# Fitting a minibinder to CysO-cysteine peptidase

How can a small helical protein cover a greasy patch while accommodating the charges and exposed backbone groups around it? That is the problem posed by this site on CysO-cysteine peptidase from Gammaproteobacteria, where a helix and its neighboring loops mix all three kinds of chemistry. Every structure and outcome below comes from comparing computed predictions, and none is measured.

Target: MTEAIQIPRKIANQLLHNAQLAPEQEVCGLVGAISGVPTRCYPITNIAELPEQRFLLDPAQQIAAFSTMRGHGESLFAIYHSHPHAPALPSATDLELAAYPDALYLIISLDTKGILEMRGFYLHGHSSREVSLVLSEA

Starting binder: SKKEKREKFVEKLAEAFIKILKKNNRKVSFEQVEEVAEKEAKKAGLKDLDEDDIKDIALVLIYIKYRAKDDEEIRKLIKRRLDYLQ

This is the structural model for those sequences.
Amino acid sequence: MTEAIQIPRKIANQLLHNAQLAPEQEVCGLVGAISGVPTRCYPITNIAELPEQRFLLDPAQQIAAFSTMRGHGESLFAIYHSHPHAPALPSATDLELAAYPDALYLIISLDTKGILEMRGFYLHGHSSREVSLVLSEA
Amino acid sequence: SKKEKREKFVEKLAEAFIKILKKNNRKVSFEQVEEVAEKEAKKAGLKDLDEDDIKDIALVLIYIKYRAKDDEEIRKLIKRRLDYLQ
């Protein structure tokens, strides 16, 4: 049986919308969950030197997001970022620089001929494992 | 002041973190990083940082280590981006 990860439609729509608001840069952030169900998006400033090609989550905003998640009874569900001009696949740089090896990575592509695409991966060193994302009405 | 304690904390944290990275050929565990963060917070007199805060700091230090290109960028990110924890 192929593993499937349920994403509430409201959360998926918020992530795709956040990417559309800054279409020439990689947007990024975190997703919190309660009991494994995603509940909140935490957009975080991309402080990379070349934000159109890379992302770097602002460290202080990460700490603030973790604290807010605890206050809401959430745990880290996923890290997300967007690719303005590349497919929703992990790049070689994404694999090399994966910092949270057990976290789900959600990658959003704006380079899809008018259809936004989001795919999910677990990143392990220099390899990846894709998981199916299924939208839910929760 | 709390501001002065926090500024001293991030400065000492950056040096301590880089030191354990060098000592261990950049192969550090979460627990090692957590211990460094806890030790430096105690030295700085930051009583407001509880166990969860220390774990969050350690997690972000590991993130910085993986995402930064060299030790100077690690130092810069810690000193400039974590000083707003206050």
């Amino acid at each position: 049986m192929t593993e499937a990860i349920q994403i509430p439609r409201k959360i998926a729509n918020q992530l795709l919308h956040n990417a559309q608001l800054a279409p020439e840069q990689e947007v990024c952030g975190l997703v919190g969950a309660i009991s494994g169900v995603p509940t909140r998006c935490y957009p975080i400033t991309n402080i990379a030197e070349l934000p159109e090609q890379r992302f770097l989550l602002d460290p202080a905003q990460q700490i603030a997001a973790f604290s807010t998640m605890r206050g809401h009874g959430e745990s880290l569900f996923a890290i997300y970022h967007s690719h303005p001009h590349a497919p929703a696949l992990p790049s070689a740089t994404d694999l090399e620089l994966a910092a949270y090896p057990d976290a789900l990575y959600l990658i959003i592509s704006l380079d899809t001929k008018g259809i936004l695409e989001m795919r999910g991966f677990y990143l392990h060193g220099h390899s990846s494992r894709e998981v199916s994302l299924v939208l839910s009405e929760a | 002041s709390k501001k002065e304690k926090r500024e001293k904390f991030v400065e000492k944290l950056a040096e301590a973190f880089i030191k354990i990275l060098k000592k261990n050929n950049r192969k550090v565990s979460f627990e090692q990083v957590e211990e460094v963060a806890e030790k430096e917070a105690k030295k700085a007199g930051l009583k407001d940082l509880d166990e969860d805060d220390i774990k969050d700091i350690a997690l972000v230090l590991i993130y910085i280590k993986y995402r930064a290109k060299d030790d100077e960028e690690i130092r810069k990110l810690i000193k400039r981006r974590l000083d707003y924890l206050q």

The target helix presents Pro59, Ile63, Phe66 and Arg70, while the loops supply residues such as Leu56, Asp58, Leu97 and Tyr100. The binder meets them with its third and fourth helices. Each mutant is made from, and compared with, the best design so far, called the working design. Edits always refer to binder positions.

## 1. L59K

Introduced into the starting binder, L59K produces a predicted gain in binding. The original leucine, on helix 3, rests against target Phe66 and Tyr100, whereas lysine keeps only Phe66. The contacts alone do not explain the gain, though lysine may suit a partly exposed position by laying its carbon chain on the ring and leaving its charge in water. This mutant becomes the working design.

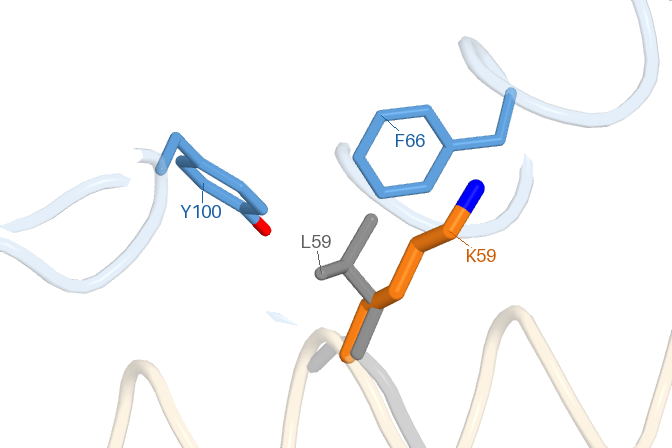
L59K is shown with the old side chain in gray, the new one in orange, and target Phe66 and Tyr100 in blue. Dashes in these pictures mark polar contacts in a single prediction; the text goes by what most predictions agree on, which may be fewer bonds.

## 2. D56V

The D56V mutant's predicted affinity sinks far below that of the working design. Binder Asp56, on helix 3, forms a salt bridge with target Arg70 and touches Ile63 and Phe66. Valine cannot pair with a charge, and it lies against target Pro59, Gln62 and Ile63 in a different binding pose. The aspartate therefore seems to help position the whole helix, and it stays.

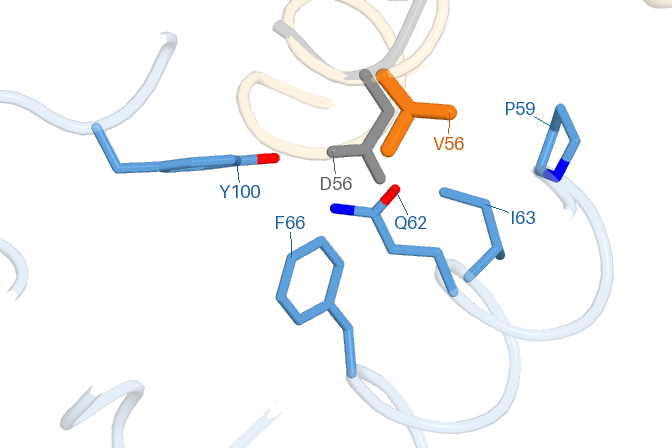
D56V is shown near target Pro59, Gln62, Ile63 and Phe66, with the old binder laid onto the new pose.

## 3. L82V/L85F

Modeling suggests that with L82V/L85F the binder loses affinity. On helix 4, residue 82 trades target Pro59 for Ile63, and residue 85 gives up its faint contact with Ile63. Some contacts appear elsewhere, but binder Arg81 loses target Ile47 and its salt bridge to Asp58. That rearrangement may account for the loss, although neither edit can be blamed alone. Both are dropped.

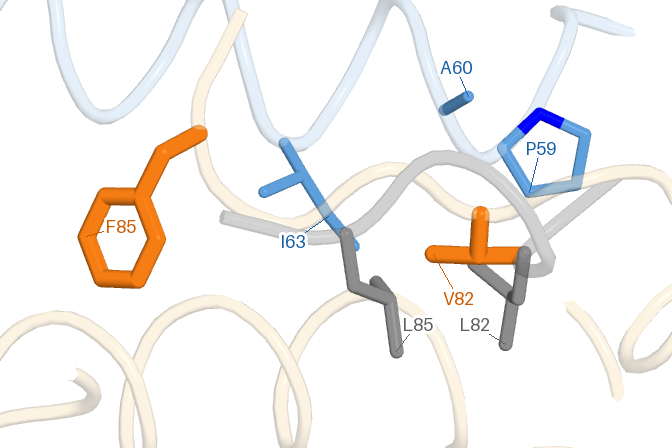
L82V/L85F is shown beside target Pro59, Ala60 and Ile63.

## 4. Y66F

With Y66F, the modelled association seems to hold. Either ring at this helix 3 position lies against target Ala99, so the tyrosine hydroxyl appears to contribute little. The working design keeps Tyr66.

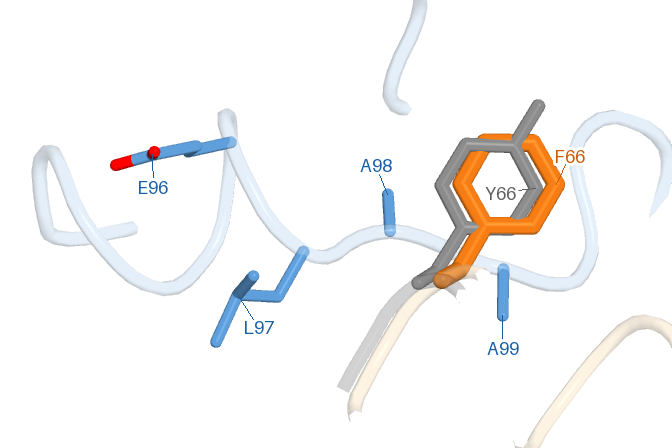
Y66F is shown with target Glu96, Leu97, Ala98 and Ala99.

## 5. D56N/R81K

Against the working design, D56N/R81K is predicted to be far worse. The binder cannot be placed reliably, so there are no new contacts to interpret. Asparagine removes the charge that pairs with target Arg70, while lysine alters the helix 4 side chain that pairs with target Asp58. The result for D56V makes position 56 a plausible cause, but this pair does not isolate it. Neither edit is kept.

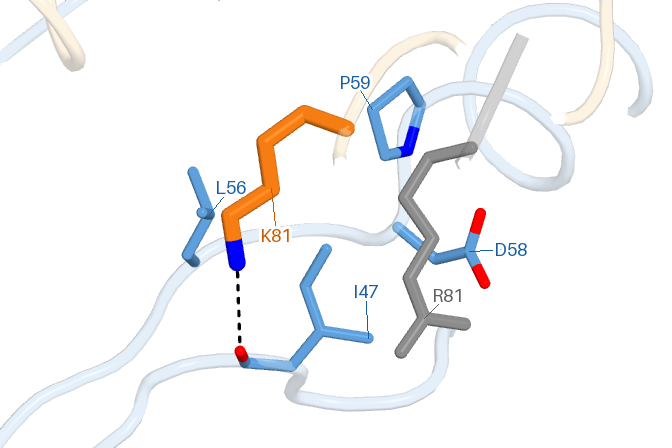
The R81K edit is shown with target Ile47, Leu56, Asp58 and Pro59.

## 6. K76R

Placed in the working design, K76R produces no net change in predicted binding. Binder Lys76, on helix 4, makes a salt bridge with target Glu49, which arginine only grazes. This ion pair seems to be worth little, as is common when water competes for both charges. Lys76 stays.

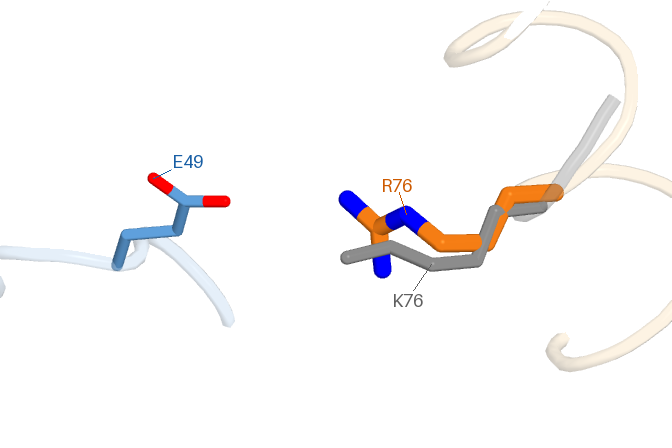
K76R is shown with target Glu49.

## 7. Q86N

The Q86N mutant's computed affinity probably stays level with the working design. Neither amide at the binder's final residue holds a lasting contact with the target, so shortening the side chain plausibly matters little. Binder Asp56 slips away from target Ile63 without evident cost. The edit is not carried forward.

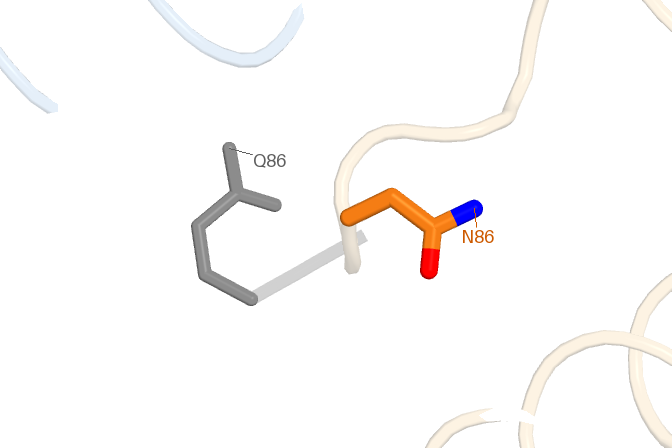
Q86N is shown with the old binder laid onto the new pose and no target residue near enough to draw.

## 8. L82S

Modeling suggests that the binder retains its affinity with L82S. Leucine touches target Pro59, while the smaller, polar serine sits by Ala60. Among other shifts, binder Leu77 moves from target Leu56 to Pro59, and binder Asp53 gains a salt bridge with target Arg70. These adjustments may offset the lost hydrocarbon. The working design is unchanged.

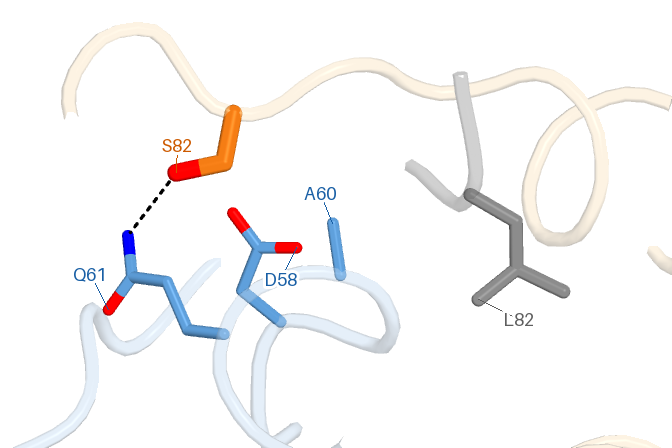
L82S is shown with target Asp58, Ala60 and Gln61, the old binder laid onto the new pose.

## 9. L77F

With L77F, the predicted association seems to deteriorate sharply. Leucine on helix 4 meets target Leu56, and phenylalanine reaches Ile47 as well, but binder Arg67 no longer leans on target Phe55. The rigid ring may crowd this region and disturb the fit along the loop, so touching more residues need not mean fitting better. Leu77 stays.

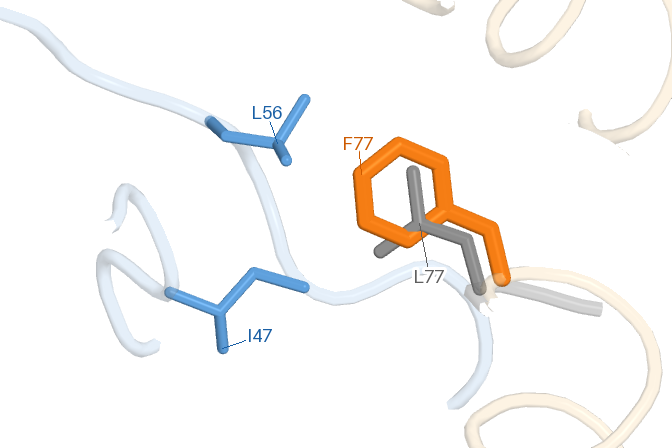
L77F is shown beside target Ile47 and Leu56.

## 10. D53P/D56N

Compared with the working design, D53P/D56N comes out far worse in the prediction. No trustworthy arrangement of the complex emerges. Binder Asp53 only brushes target Arg70, but proline lacks a backbone NH and could distort helix 3. Asparagine again removes the charge with which binder Asp56 pairs to Arg70. Either could contribute, and both edits are dropped.

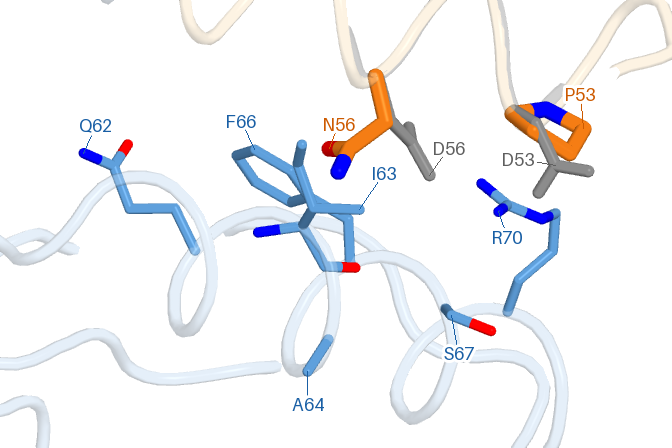
D53P/D56N is shown laid onto the earlier design's pose, near target Ile63, Phe66, Ser67 and Arg70.

## 11. I64L/R81Q

Introduced together, I64L/R81Q produces a loss in predicted binding. Residue 64 on helix 3 touches target Pro59 as either isomer. Binder Gln81 also keeps Pro59, but gives up the arginine's contact with target Ile47, its salt bridge to Asp58 and a backbone hydrogen bond with Ala60. Losing these without replacement may explain the result, though the edit at 64 could share the blame. Neither is kept.

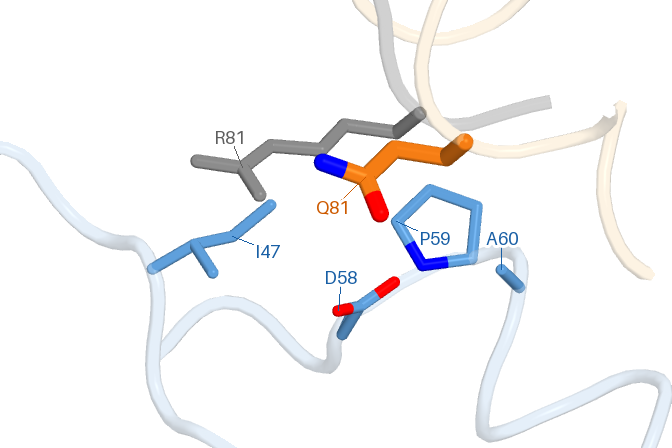
The R81Q edit is shown with target Ile47, Asp58, Pro59 and Ala60.

## 12. D52A/R67K

The D52A/R67K mutant's expected affinity falls far below that of the working design. On helix 3, binder Ala52 still touches target Arg70 but cannot form the aspartate's salt bridge. Binder Lys67 keeps the hydrogen bond to the backbone of target Phe55, though it no longer nestles against that residue, and binder Arg81 loses its backbone bond to target Ala60. The missing ion pair is a likely cause, but it is not isolated here. Both edits are dropped.

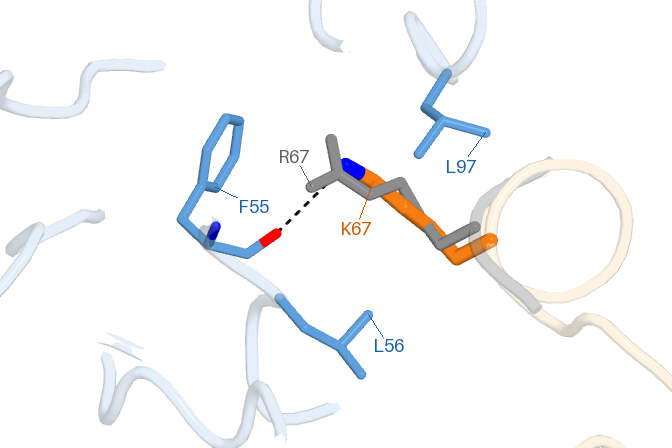
The R67K edit is shown with target Phe55, Leu56 and Leu97.

## 13. K59F

Modeling suggests that with K59F the binder loses much of its affinity. Lysine lies along target Phe66, and an aromatic partner might look attractive there, yet the mutant has no dependable docking position. Since leucine and lysine both allow a complex, the broad, stiff ring may simply fit poorly. Lys59 stays.

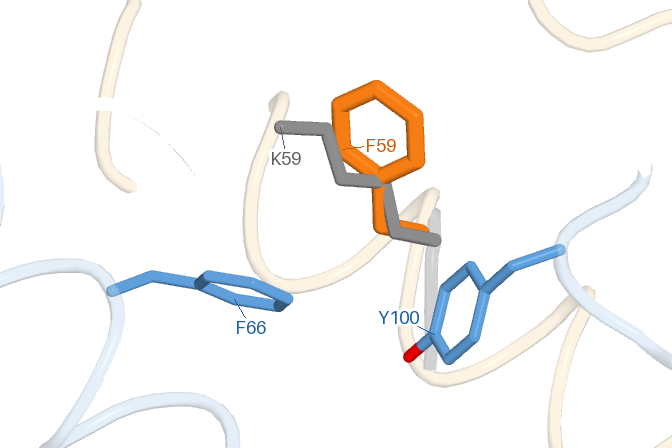
K59F is shown with target Phe66 and Tyr100.

## 14. R81I

With R81I, the modelled association seems to improve greatly. Residue 81 leaves target Ile47, Asp58, Pro59 and Ala60 and settles against Ile63. Binder Val60 gains target Phe66 and binder Leu77 gains Pro59, although binder Lys59 now approaches the like charge of target Arg70.

A better hydrophobic fit along the target helix apparently outweighs the lost polar bonds. Glutamine, in mutant 11, surrenders the same bonds without that return. R81I joins L59K in the working design, where binder Arg80 now pairs with target Asp58.

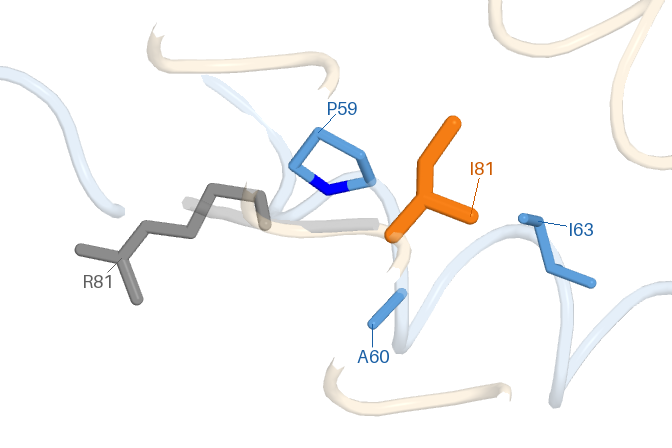
R81I is shown with target Pro59, Ala60 and Ile63, the old binder laid onto the new pose.

## 15. R67K/R80Y

Set against the new working design, R67K/R80Y is predicted to be equivalent. Binder Lys67 keeps target Leu56 and Leu97 but loses Phe55, including the backbone hydrogen bond. Binder Tyr80 covers target Ile47 and Pro59 as arginine does, without the salt bridge to Asp58. Unless the edits offset each other, neither polar bond seems essential. The pair is not adopted.

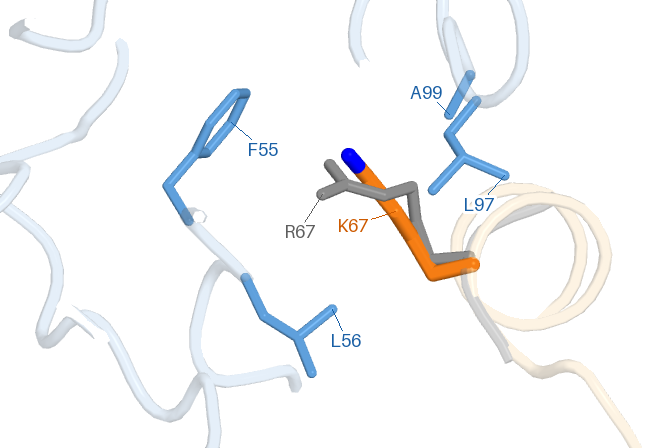
The R67K edit is shown with target Phe55, Leu56, Leu97 and Ala99.

## 16. Y66A/R67K

Introduced into the working design, Y66A/R67K produces no net change in computed binding. Alanine still reaches target Ala99, suggesting that position 66 needs no ring. Lysine stays against target Leu56 and Leu97 and bonds to the backbone of Leu97 in place of Phe55. That may be a roughly even exchange, and the working design stands.

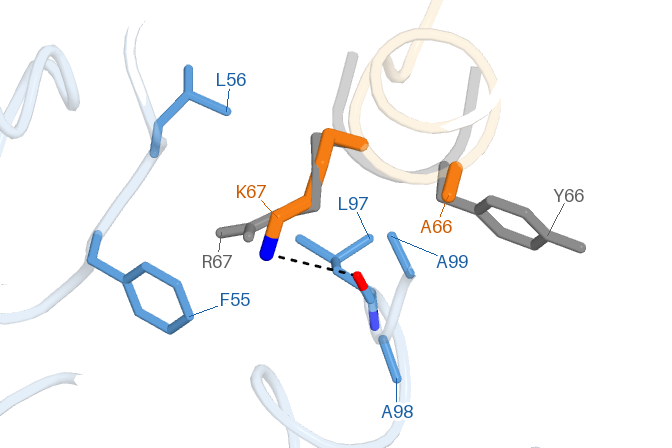
Y66A/R67K is shown with target Phe55, Leu56, Leu97, Ala98 and Ala99.

## 17. I57L/E73V

The I57L/E73V mutant's predicted affinity probably remains level with the working design. Binder Leu57 meets target Ile63 more fully than isoleucine does, while binder Val73 loses the glutamate's glancing contact with target Leu56. Both positions appear to lie at the margin of the interface. Neither edit is kept.

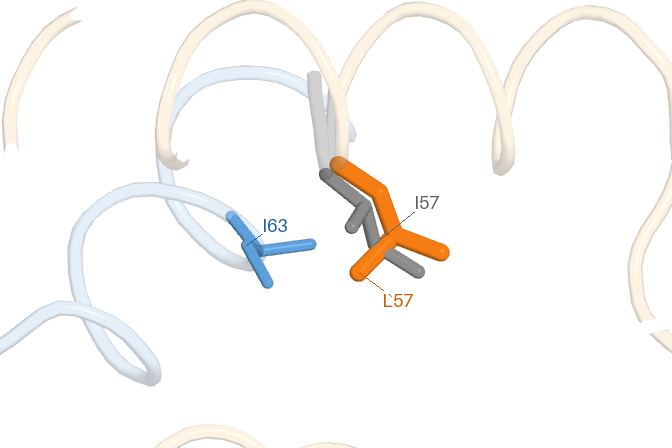
The I57L edit is shown beside target Ile63.

## 18. D52V

Modeling suggests that D52V costs the binder a great deal of affinity. Valine loses the aspartate's salt bridge and close contact with target Arg70, and only skims Ile63. Binder Asp53 takes up a bridge to Arg70, while binder Ile64 loses target Pro59. This single edit isolates position 52 and suggests that placement of the charge matters, since a neighboring acid does not make up the loss. Asp52 stays.

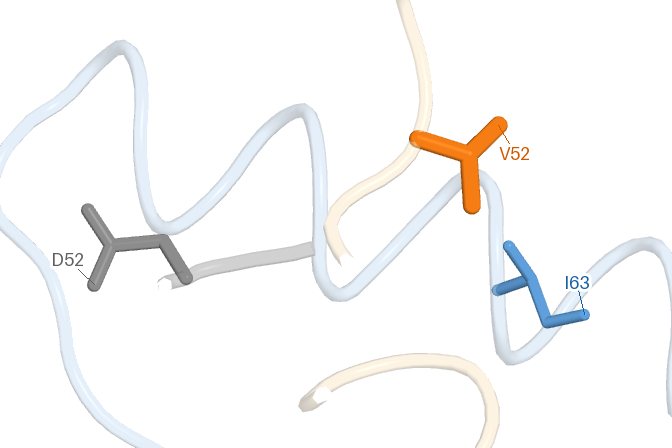
D52V is shown with target Ile63, the old binder laid onto the new pose.

## 19. Y66A/R67Q

Relative to the working design, Y66A/R67Q is predicted to bind better. Binder Ala66 keeps target Ala99. Binder Gln67 leaves target Phe55, rests against Leu56 and forms a hydrogen bond to the backbone of Leu97. The close approach of binder Lys59 to target Arg70 also disappears.

Mutant 16 differs only in having lysine at 67, so glutamine accounts for the advantage when alanine occupies 66. Both bond to Leu97, but a neutral amide may be cheaper to withdraw from water than a charged amine. Both edits are carried forward.

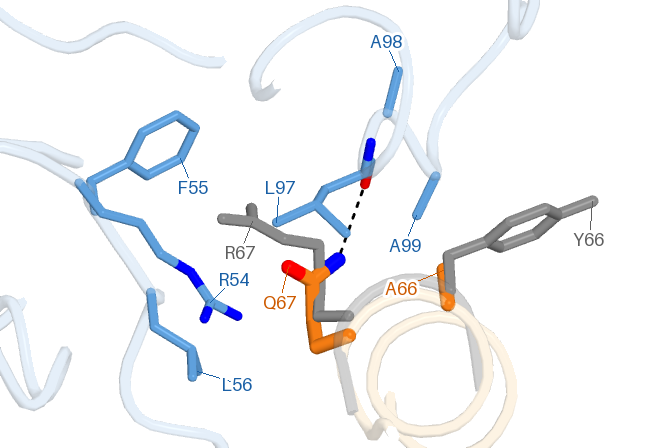
Y66A/R67Q is shown with target Phe55, Leu56, Leu97 and Ala99.

## What this target wants from a binder

The best design of the series is mutant 19, which carries L59K/Y66A/R67Q/R81I and is predicted to bind far better than the start.

Final binder: SKKEKREKFVEKLAEAFIKILKKNNRKVSFEQVEEVAEKEAKKAGLKDLDEDDIKDIAKVLIYIKAQAKDDEEIRKLIKRILDYLQ

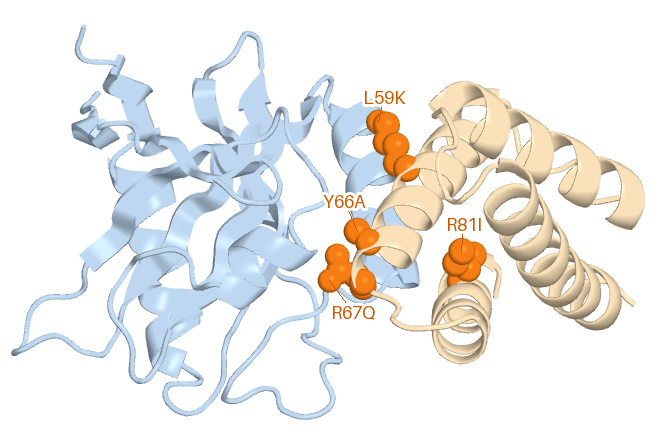
The whole final complex is shown with the target in pale blue, the binder in pale orange, and side chains that differ from the start as orange spheres.

The predictions favor aspartates at binder positions 52 and 56, both paired with target Arg70. Every mutant that neutralizes either fares far worse. By comparison, the salt bridges to target Glu49 and Asp58 appear dispensable.

Over target Leu56, Pro59 and Ile63, the predictions favor aliphatic side chains, with leucine at binder position 77 and isoleucine at 81. Binder Val60, Ile64 and Tyr84 complete this surface, and binder Tyr63 bonds to the backbone of target Leu57, although none of these four is tested alone.

Toward the edges, the modelled preference is for a flexible lysine at binder position 59, beside target Phe66, and a neutral glutamine at 67 that bonds to loop backbone, with alanine sufficient at 66. The things to avoid are phenylalanine at 59 or 77 and any edit that removes the charge from 52 or 56.